Biochemist: The target is a bacterial EthD family reductase. Which part of it does this 74-residue minibinder cover?

Target sequence: MPKLLVLLLFLSAASLSAQGAPPQGAADQPYTVEYYYKVQWGHQQEFLDLFLKNHFPLLKKIVATGRMLSVKIESPAYHTTEDGRWDYRVTIRFRNSTAATTTNPDEERLIHELWPDQATYKREEQRRFEILLAHWDLPVTDITPK

Starting binder: MATRRFYTSKPAAFARFLRRLRAFRRARRRSGRRRSPAARRRQRLEVILPDGAVYRFNLDADERELFLDTMRLI

Co-folded model of the target and the binder:
Amino acid sequence: MPKLLVLLLFLSAASLSAQGAPPQGAADQPYTVEYYYKVQWGHQQEFLDLFLKNHFPLLKKIVATGRMLSVKIESPAYHTTEDGRWDYRVTIRFRNSTAATTTNPDEERLIHELWPDQATYKREEQRRFEILLAHWDLPVTDITPK
Amino acid sequence: MATRRFYTSKPAAFARFLRRLRAFRRARRRSGRRRSPAARRRQRLEVILPDGAVYRFNLDADERELFLDTMRLI
Repeated sequence: MPKLLVLLLFLSAASLSAQGAPPQGAADQPYTVEYYYKVQWGHQQEFLDLFLKNHFPLLKKIVATGRMLSVKIESPAYHTTEDGRWDYRVTIRFRNSTAATTTNPDEERLIHELWPDQATYKREEQRRFEILLAHWDLPVTDITPK
Repeated sequence: MATRRFYTSKPAAFARFLRRLRAFRRARRRSGRRRSPAARRRQRLEVILPDGAVYRFNLDADERELFLDTMRLI
């Protein structure tokens, strides 16, 4: 029954945007964010190793709760100019925009459960941050051709 | 040292970071505690908000930890 109620609210919002206006956010509308990482040259593998050790397990736990629908990690197959370079992209599909933009109340507990040695966890996350030249997040919207 | 750039779509989290950083620096000045050379090492950071506003910082290790803890999903 909760899904049916959310669907009805979404249908009401959709009718307001039917004439080409941007879609109105519904509480239960999937929301996709792309996270880009530009890493210091020579440190790309180190960054990935630290990400997979100290961040990705948390993302997997959050997917298991349903707050995230999926997580995908990609690197470019070919190089770009330095100005356009990114080394990794993480694409997260969130349950809705609220999940993407608000603090997850379970996150601190999950972090302590996943990494009981907090001193090592914090030092290694500092290292992952240190070797990062730039990071940006980019919410994206699906365009469904008619 | 090269400046690290973070573009964020979470201005409320960033506002919390600013408040926490100010409070953290105030408390540290009152304590006078000695810190290791590694903990004092600073790194330049720029944070760019969706409206184009740019905030520049020179953060030591504890302050970078505060940034990471507050901003999440970096």

Structural biologist: The binder's first strand pairs with a target strand running from L133 to D137, while its second helix lies against the target helix carrying K122, Q126, F129 and E130. All structures and outcomes here are a structural model's predictions, plausible but not verified by measurement.

Biochemist: What happens with F6G in the binder's first strand, together with K10M in the following loop?

Structural biologist: That mutant is predicted to be severely damaging. Binder F6 originally rests against target F129, L132 and H135, whereas K10 only grazes target A100. With both changed, the binder cannot be placed reliably. Losing the large hydrophobic ring is the likelier cause, though this pair doesn't separate the two.

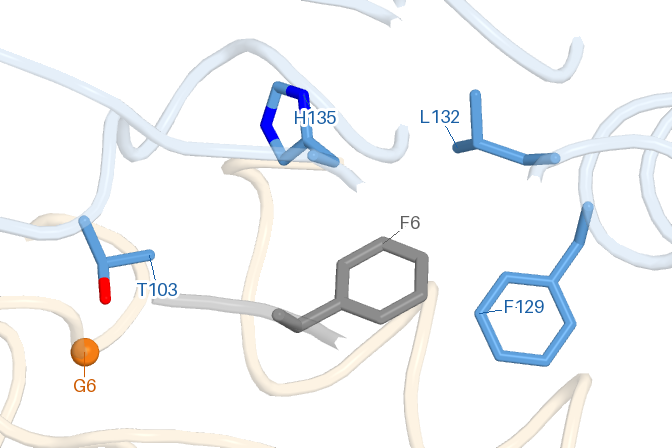
F6G overlaid on the earlier pose, with the old side chain gray, the new residue orange, and target T103, F129, L132 and H135 blue. Throughout, dashed lines are the polar contacts of just the one model drawn; the discussion ignores those that don't recur across predictions.

Biochemist: And Y7E, one step along the strand?

Structural biologist: It is predicted to stabilize the complex and becomes the current lead. Like tyrosine, glutamate makes backbone hydrogen bonds with target H135 and D137 and lies against W136. Elsewhere, binder R64 loses its salt bridge to target E130, so the contacts don't explain the gain.

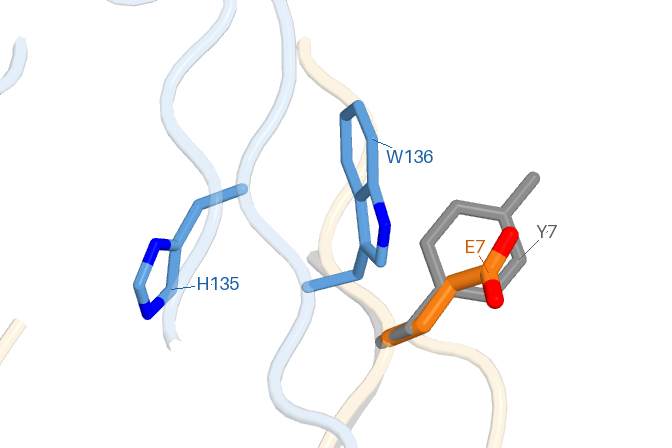
Y7E beside target H135 and W136.

Biochemist: What does F6R do on that background?

Structural biologist: It is predicted to destabilize the complex greatly, so phenylalanine stays. No dependable binding arrangement emerges. Arginine is also large, which suggests that bulk is not enough: a charge probably suits the mostly nonpolar patch of target F129, L132 and H135 poorly.

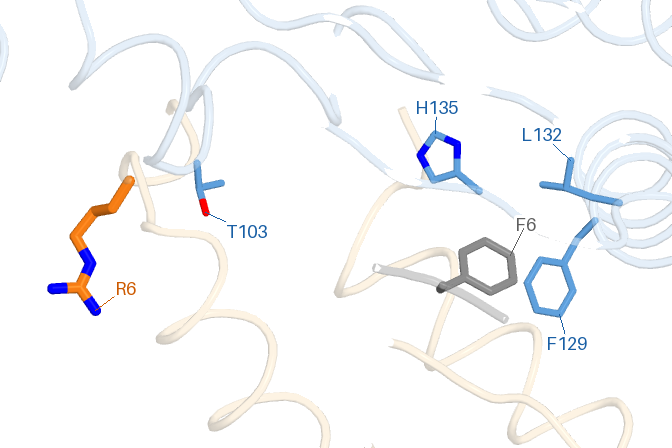
F6R overlaid on the earlier pose, near target T103, F129, L132 and H135.

Biochemist: How about T8H, in the same strand?

Structural biologist: It is predicted to be tolerated, without benefit, and isn't kept. Either residue only brushes target D137. The binder shifts, bringing its K10 against target T101 and restoring the bridge from its R64 to target E130, for no net gain.

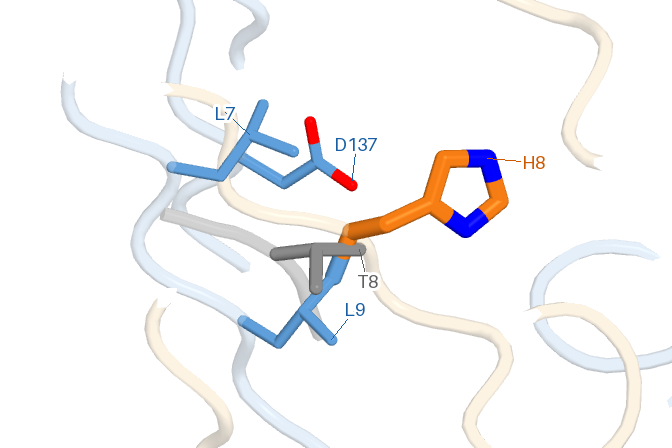
T8H with target L7, L9 and D137.

Biochemist: Suppose the strand takes R5V and E7Y together.

Structural biologist: The pair is predicted to be damaging, and the current lead stands. Both positions keep their backbone hydrogen bonds, and position 7 still meets target W136. Undoing the favorable Y7E plausibly accounts for the loss, but R5V isn't isolated here.

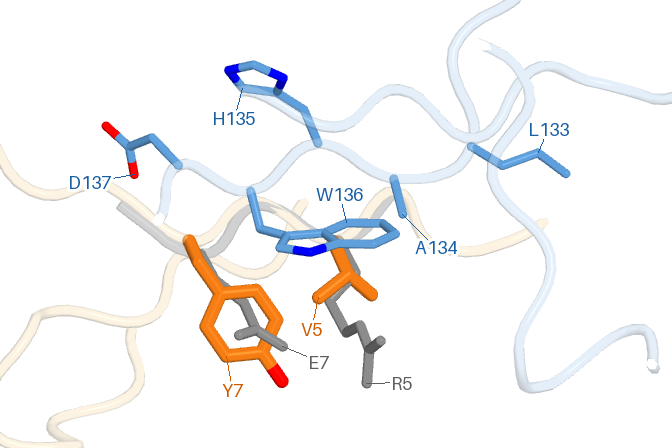
E7Y and R5V along target L133 to D137.

Biochemist: And R5V with I74P, at the binder's C-terminus?

Structural biologist: This mutant is predicted to destabilize the complex and is set aside. Valine preserves the strand pairing. Proline keeps isoleucine's contact with target H135, adds Y35, and trades a backbone hydrogen bond to target R128 for one to Y37. Binder R64 also regains target E130. Nothing there clearly explains the loss or assigns it to either change.

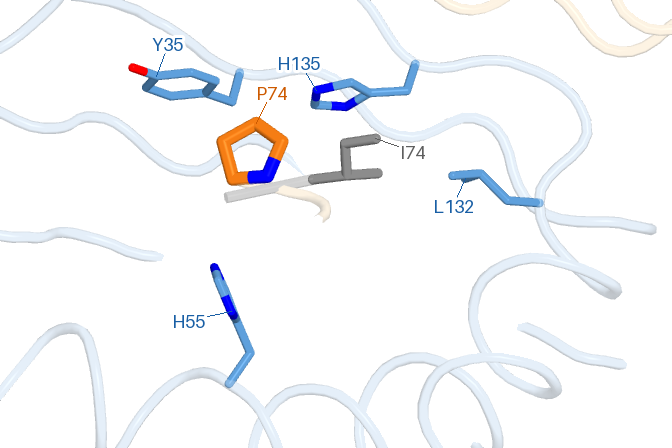
I74P among target Y35, H55, L132 and H135.

Biochemist: What about A2P near the N-terminus, plus E65Q in the second helix?

Structural biologist: Together they are predicted to be advantageous, and both enter the current lead. Alanine has no consistent partner, while proline sits against target L133. Glutamine gives up glutamate's salt bridge to target K122 but still touches that residue and hydrogen-bonds to target Q126. Either the nonpolar contact or the new hydrogen bond could be responsible.

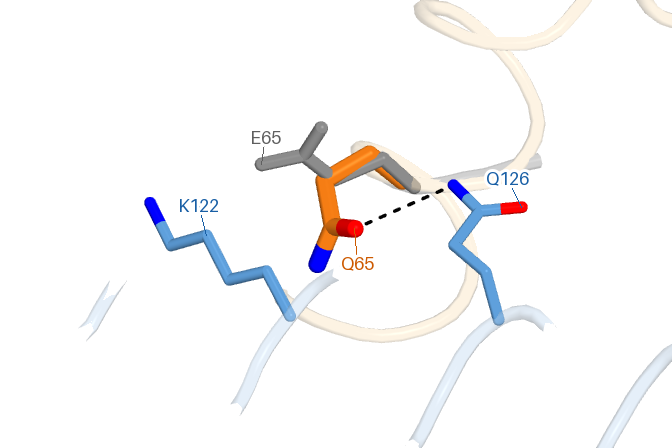
E65Q beside target K122 and Q126.

Biochemist: Back in the first strand, how does R4L fare?

Structural biologist: It is predicted to stabilize the complex and is carried forward. Arginine hydrogen-bonds to the backbone of target E130 and L132 and touches L133. Leucine instead nestles against target L132, L133 and A134, a nonpolar stretch that probably suits it better. Binder M1 and P2 also gain contacts with target E130 and Q40, respectively, and binder R41 forms a salt bridge with E130.

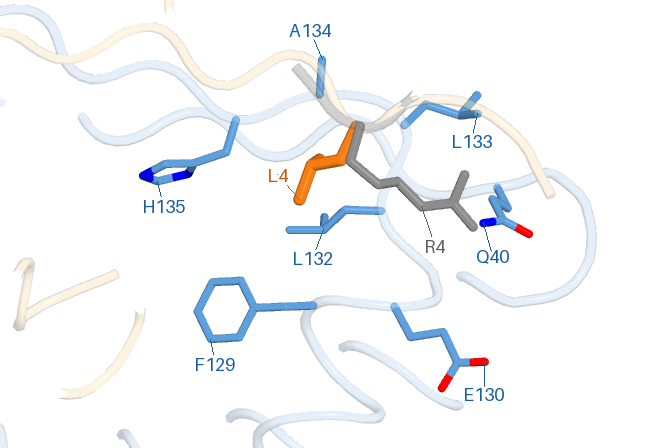
R4L with target Q40, F129, E130 and L132 to H135.

Biochemist: What if F6I in the strand accompanies R64F in the second helix?

Structural biologist: The combination is predicted to be advantageous, making it the current lead. Isoleucine retains the contact with target H135, phenylalanine's main partner by this stage. At position 64, a hydrogen bond to target Q126 gives way to a ring lying against Q126 and F129. Binder L73 and I74 gain target H135 and L59, respectively, while binder M1 loses target E130 and L4 loses L133. Covering F129 with an aromatic ring may help, but the credit belongs to the pair.

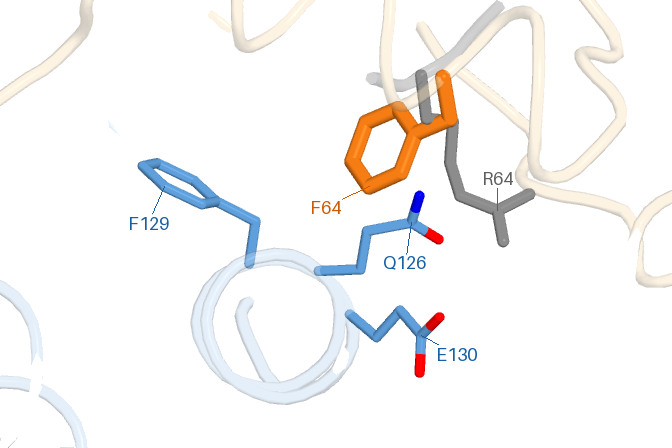
R64F near target Q126, F129 and E130.

Biochemist: How do E7D in the strand and L73I in the tail compare with that?

Structural biologist: They are predicted to be damaging together, so neither stays. Aspartate keeps the strand pairing and the contact with target W136, and isoleucine still meets target F129 and H135. The backbone of binder I74, however, loses its hydrogen bond to target R128 and gains one to H135. That rearrangement might matter, though the responsible change is unclear.

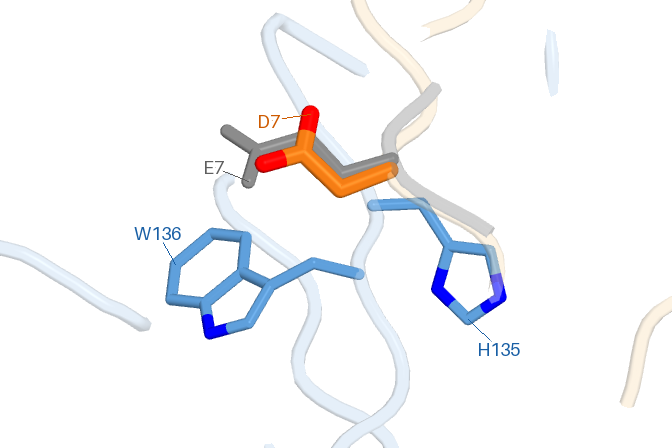
E7D beside target H135 and W136.

Biochemist: And P2M, in the N-terminal loop?

Structural biologist: Methionine is predicted to be tolerated, with no advantage, so proline remains. The contact with target Q40 persists and the one with L133 disappears, suggesting that the latter is dispensable here.

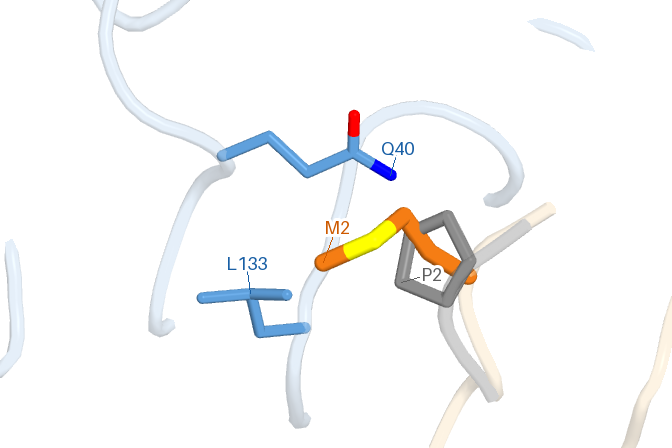
P2M with target Q40 and L133.

Biochemist: What comes of A61Q and F64G, both in the second helix?

Structural biologist: This mutant is predicted to destabilize the complex and is dropped. Position 61 keeps its backbone hydrogen bond to target Q126, but glycine at 64 hardly reaches Q126 and loses target F129. Binder I74 again swaps its bond to target R128 for one to H135. Removing the ring is a plausible cause, and glycine tends to weaken helices, although A61Q could contribute.

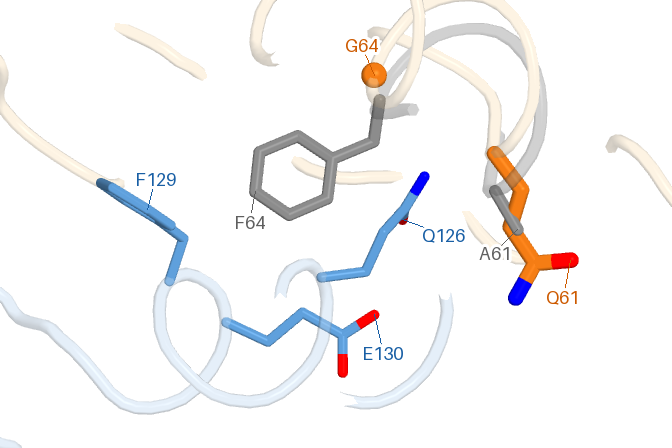
F64G and A61Q near target Q126, F129 and E130.

Biochemist: And A61G, combined with R72K in the tail?

Structural biologist: The predicted effect is neutral, leaving the current lead in place. Glycine still bonds to target Q126 through its backbone, which requires no side chain. Lysine touches target E107 without arginine's salt bridge, so that bridge appears not to be essential.

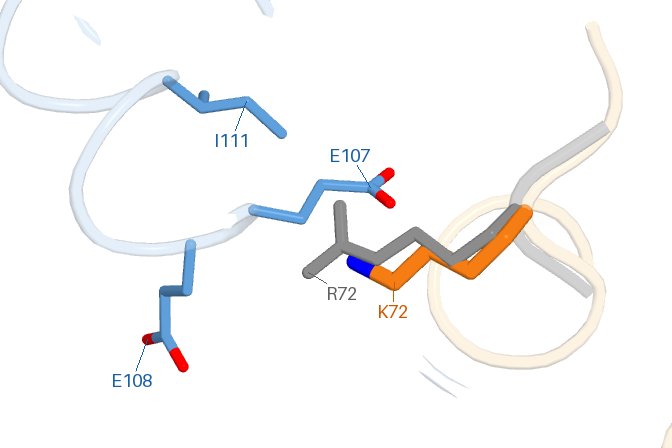
R72K beside target E107, E108 and I111.

Biochemist: What does L4V do in the strand?

Structural biologist: It is predicted to be tolerated but no better, so leucine stays. In the current lead, leucine touches target F129 and L132. Valine keeps only L132, and binder F64 also loses F129. A smaller hydrophobic side chain seems sufficient.

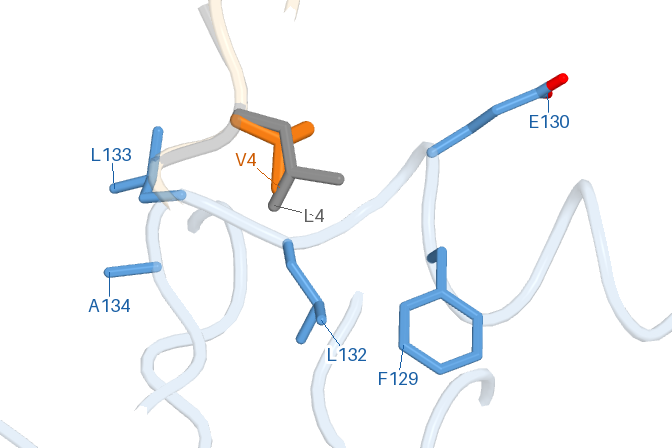
L4V among target F129, E130, L132, L133 and A134.

Biochemist: How does R5V behave alone?

Structural biologist: It is predicted to leave stability about the same and isn't adopted. Both residues lie against target A134 and pair with the backbone of L133 and H135. This points toward E7Y and I74P as the causes of the earlier losses, although the background differs now.

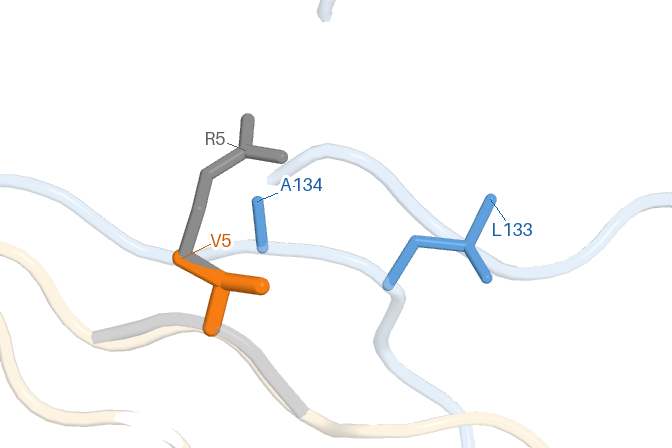
R5V beside target L133 and A134.

Biochemist: What about I6V in the strand with I74V at the C-terminus?

Structural biologist: The pair is predicted to be tolerated, and the current lead is unchanged. Valine at 6 only skims target H135. Valine at 74 loses target L59 but retains Y35, I92 and the backbone hydrogen bonds to Y37 and R128, which may be enough to hold the tail.

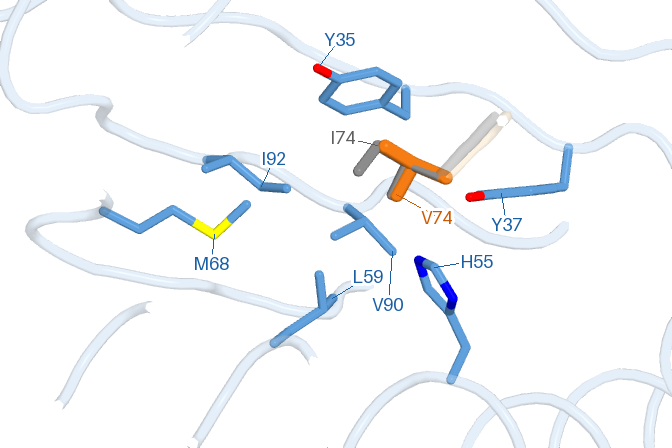
I74V among target Y35, Y37, L59 and I92.

Biochemist: And T8H in the strand with L68N in the second helix?

Structural biologist: That mutant is predicted to be damaging and isn't kept. Position 8 remains at the fringe of target D137. Leucine at 68 lies against target Q126 and F129, whereas asparagine makes only glancing contact with them and E125. Since T8H alone is neutral on an earlier background, losing leucine's hydrophobic packing is the likely cause.

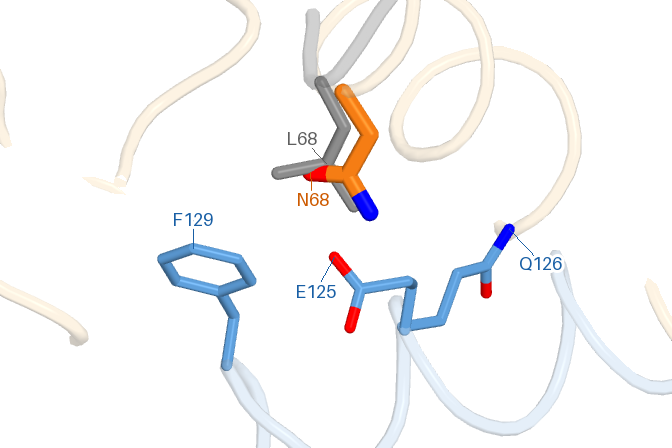
L68N near target E125, Q126 and F129.

Biochemist: Which design ranks highest overall?

Structural biologist: The one carrying A2P, R4L, F6I, Y7E, R64F and E65Q. Its complex is predicted to be far more stable than the starting one, and its interface is modelled with confidence.

Final binder: MPTLRIETSKPAAFARFLRRLRAFRRARRRSGRRRSPAARRRQRLEVILPDGAVYRFNLDADEFQLFLDTMRLI

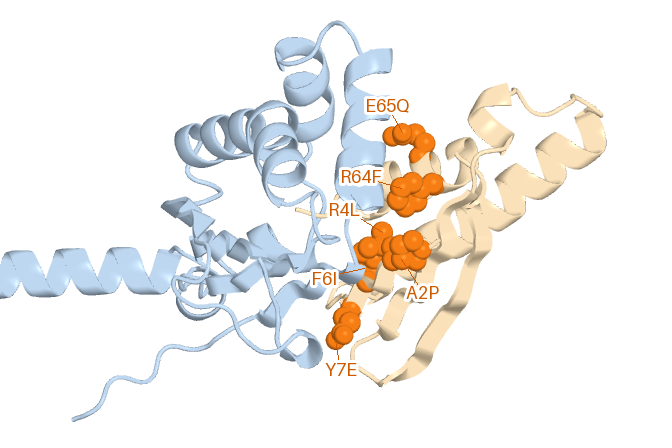
The whole final complex, with the target pale blue, the binder pale orange, and side chains that differ from the start as orange spheres.

Biochemist: So what does this target want from a binder?

Structural biologist: The predictions favor a paired strand supported by hydrophobic packing. Binder positions 5 and 7 supply backbone hydrogen bonds to target L133, H135 and D137, and binder S9 adds bonds to D137. Position 5 accepts arginine or valine, while 7 prefers glutamate to tyrosine. Positions 4 and 6 suit nonpolar side chains, such as leucine and isoleucine.

In the second helix, the favored design sets binder F64 and L68 against target Q126 and F129, with binder Q65 and the backbone at 61 hydrogen-bonding to Q126. In the tail, binder L73 covers target F129 and H135, and a branched hydrophobic residue at 74 meets target Y35 and I92 while its backbone bonds to Y37 and R128.

Above all, the predictions argue against arginine at binder position 6, and probably glycine. With less certainty, because the evidence comes from paired changes, they also disfavor glycine at 64, asparagine at 68, proline at 74, and aspartate at 7 combined with isoleucine at 73.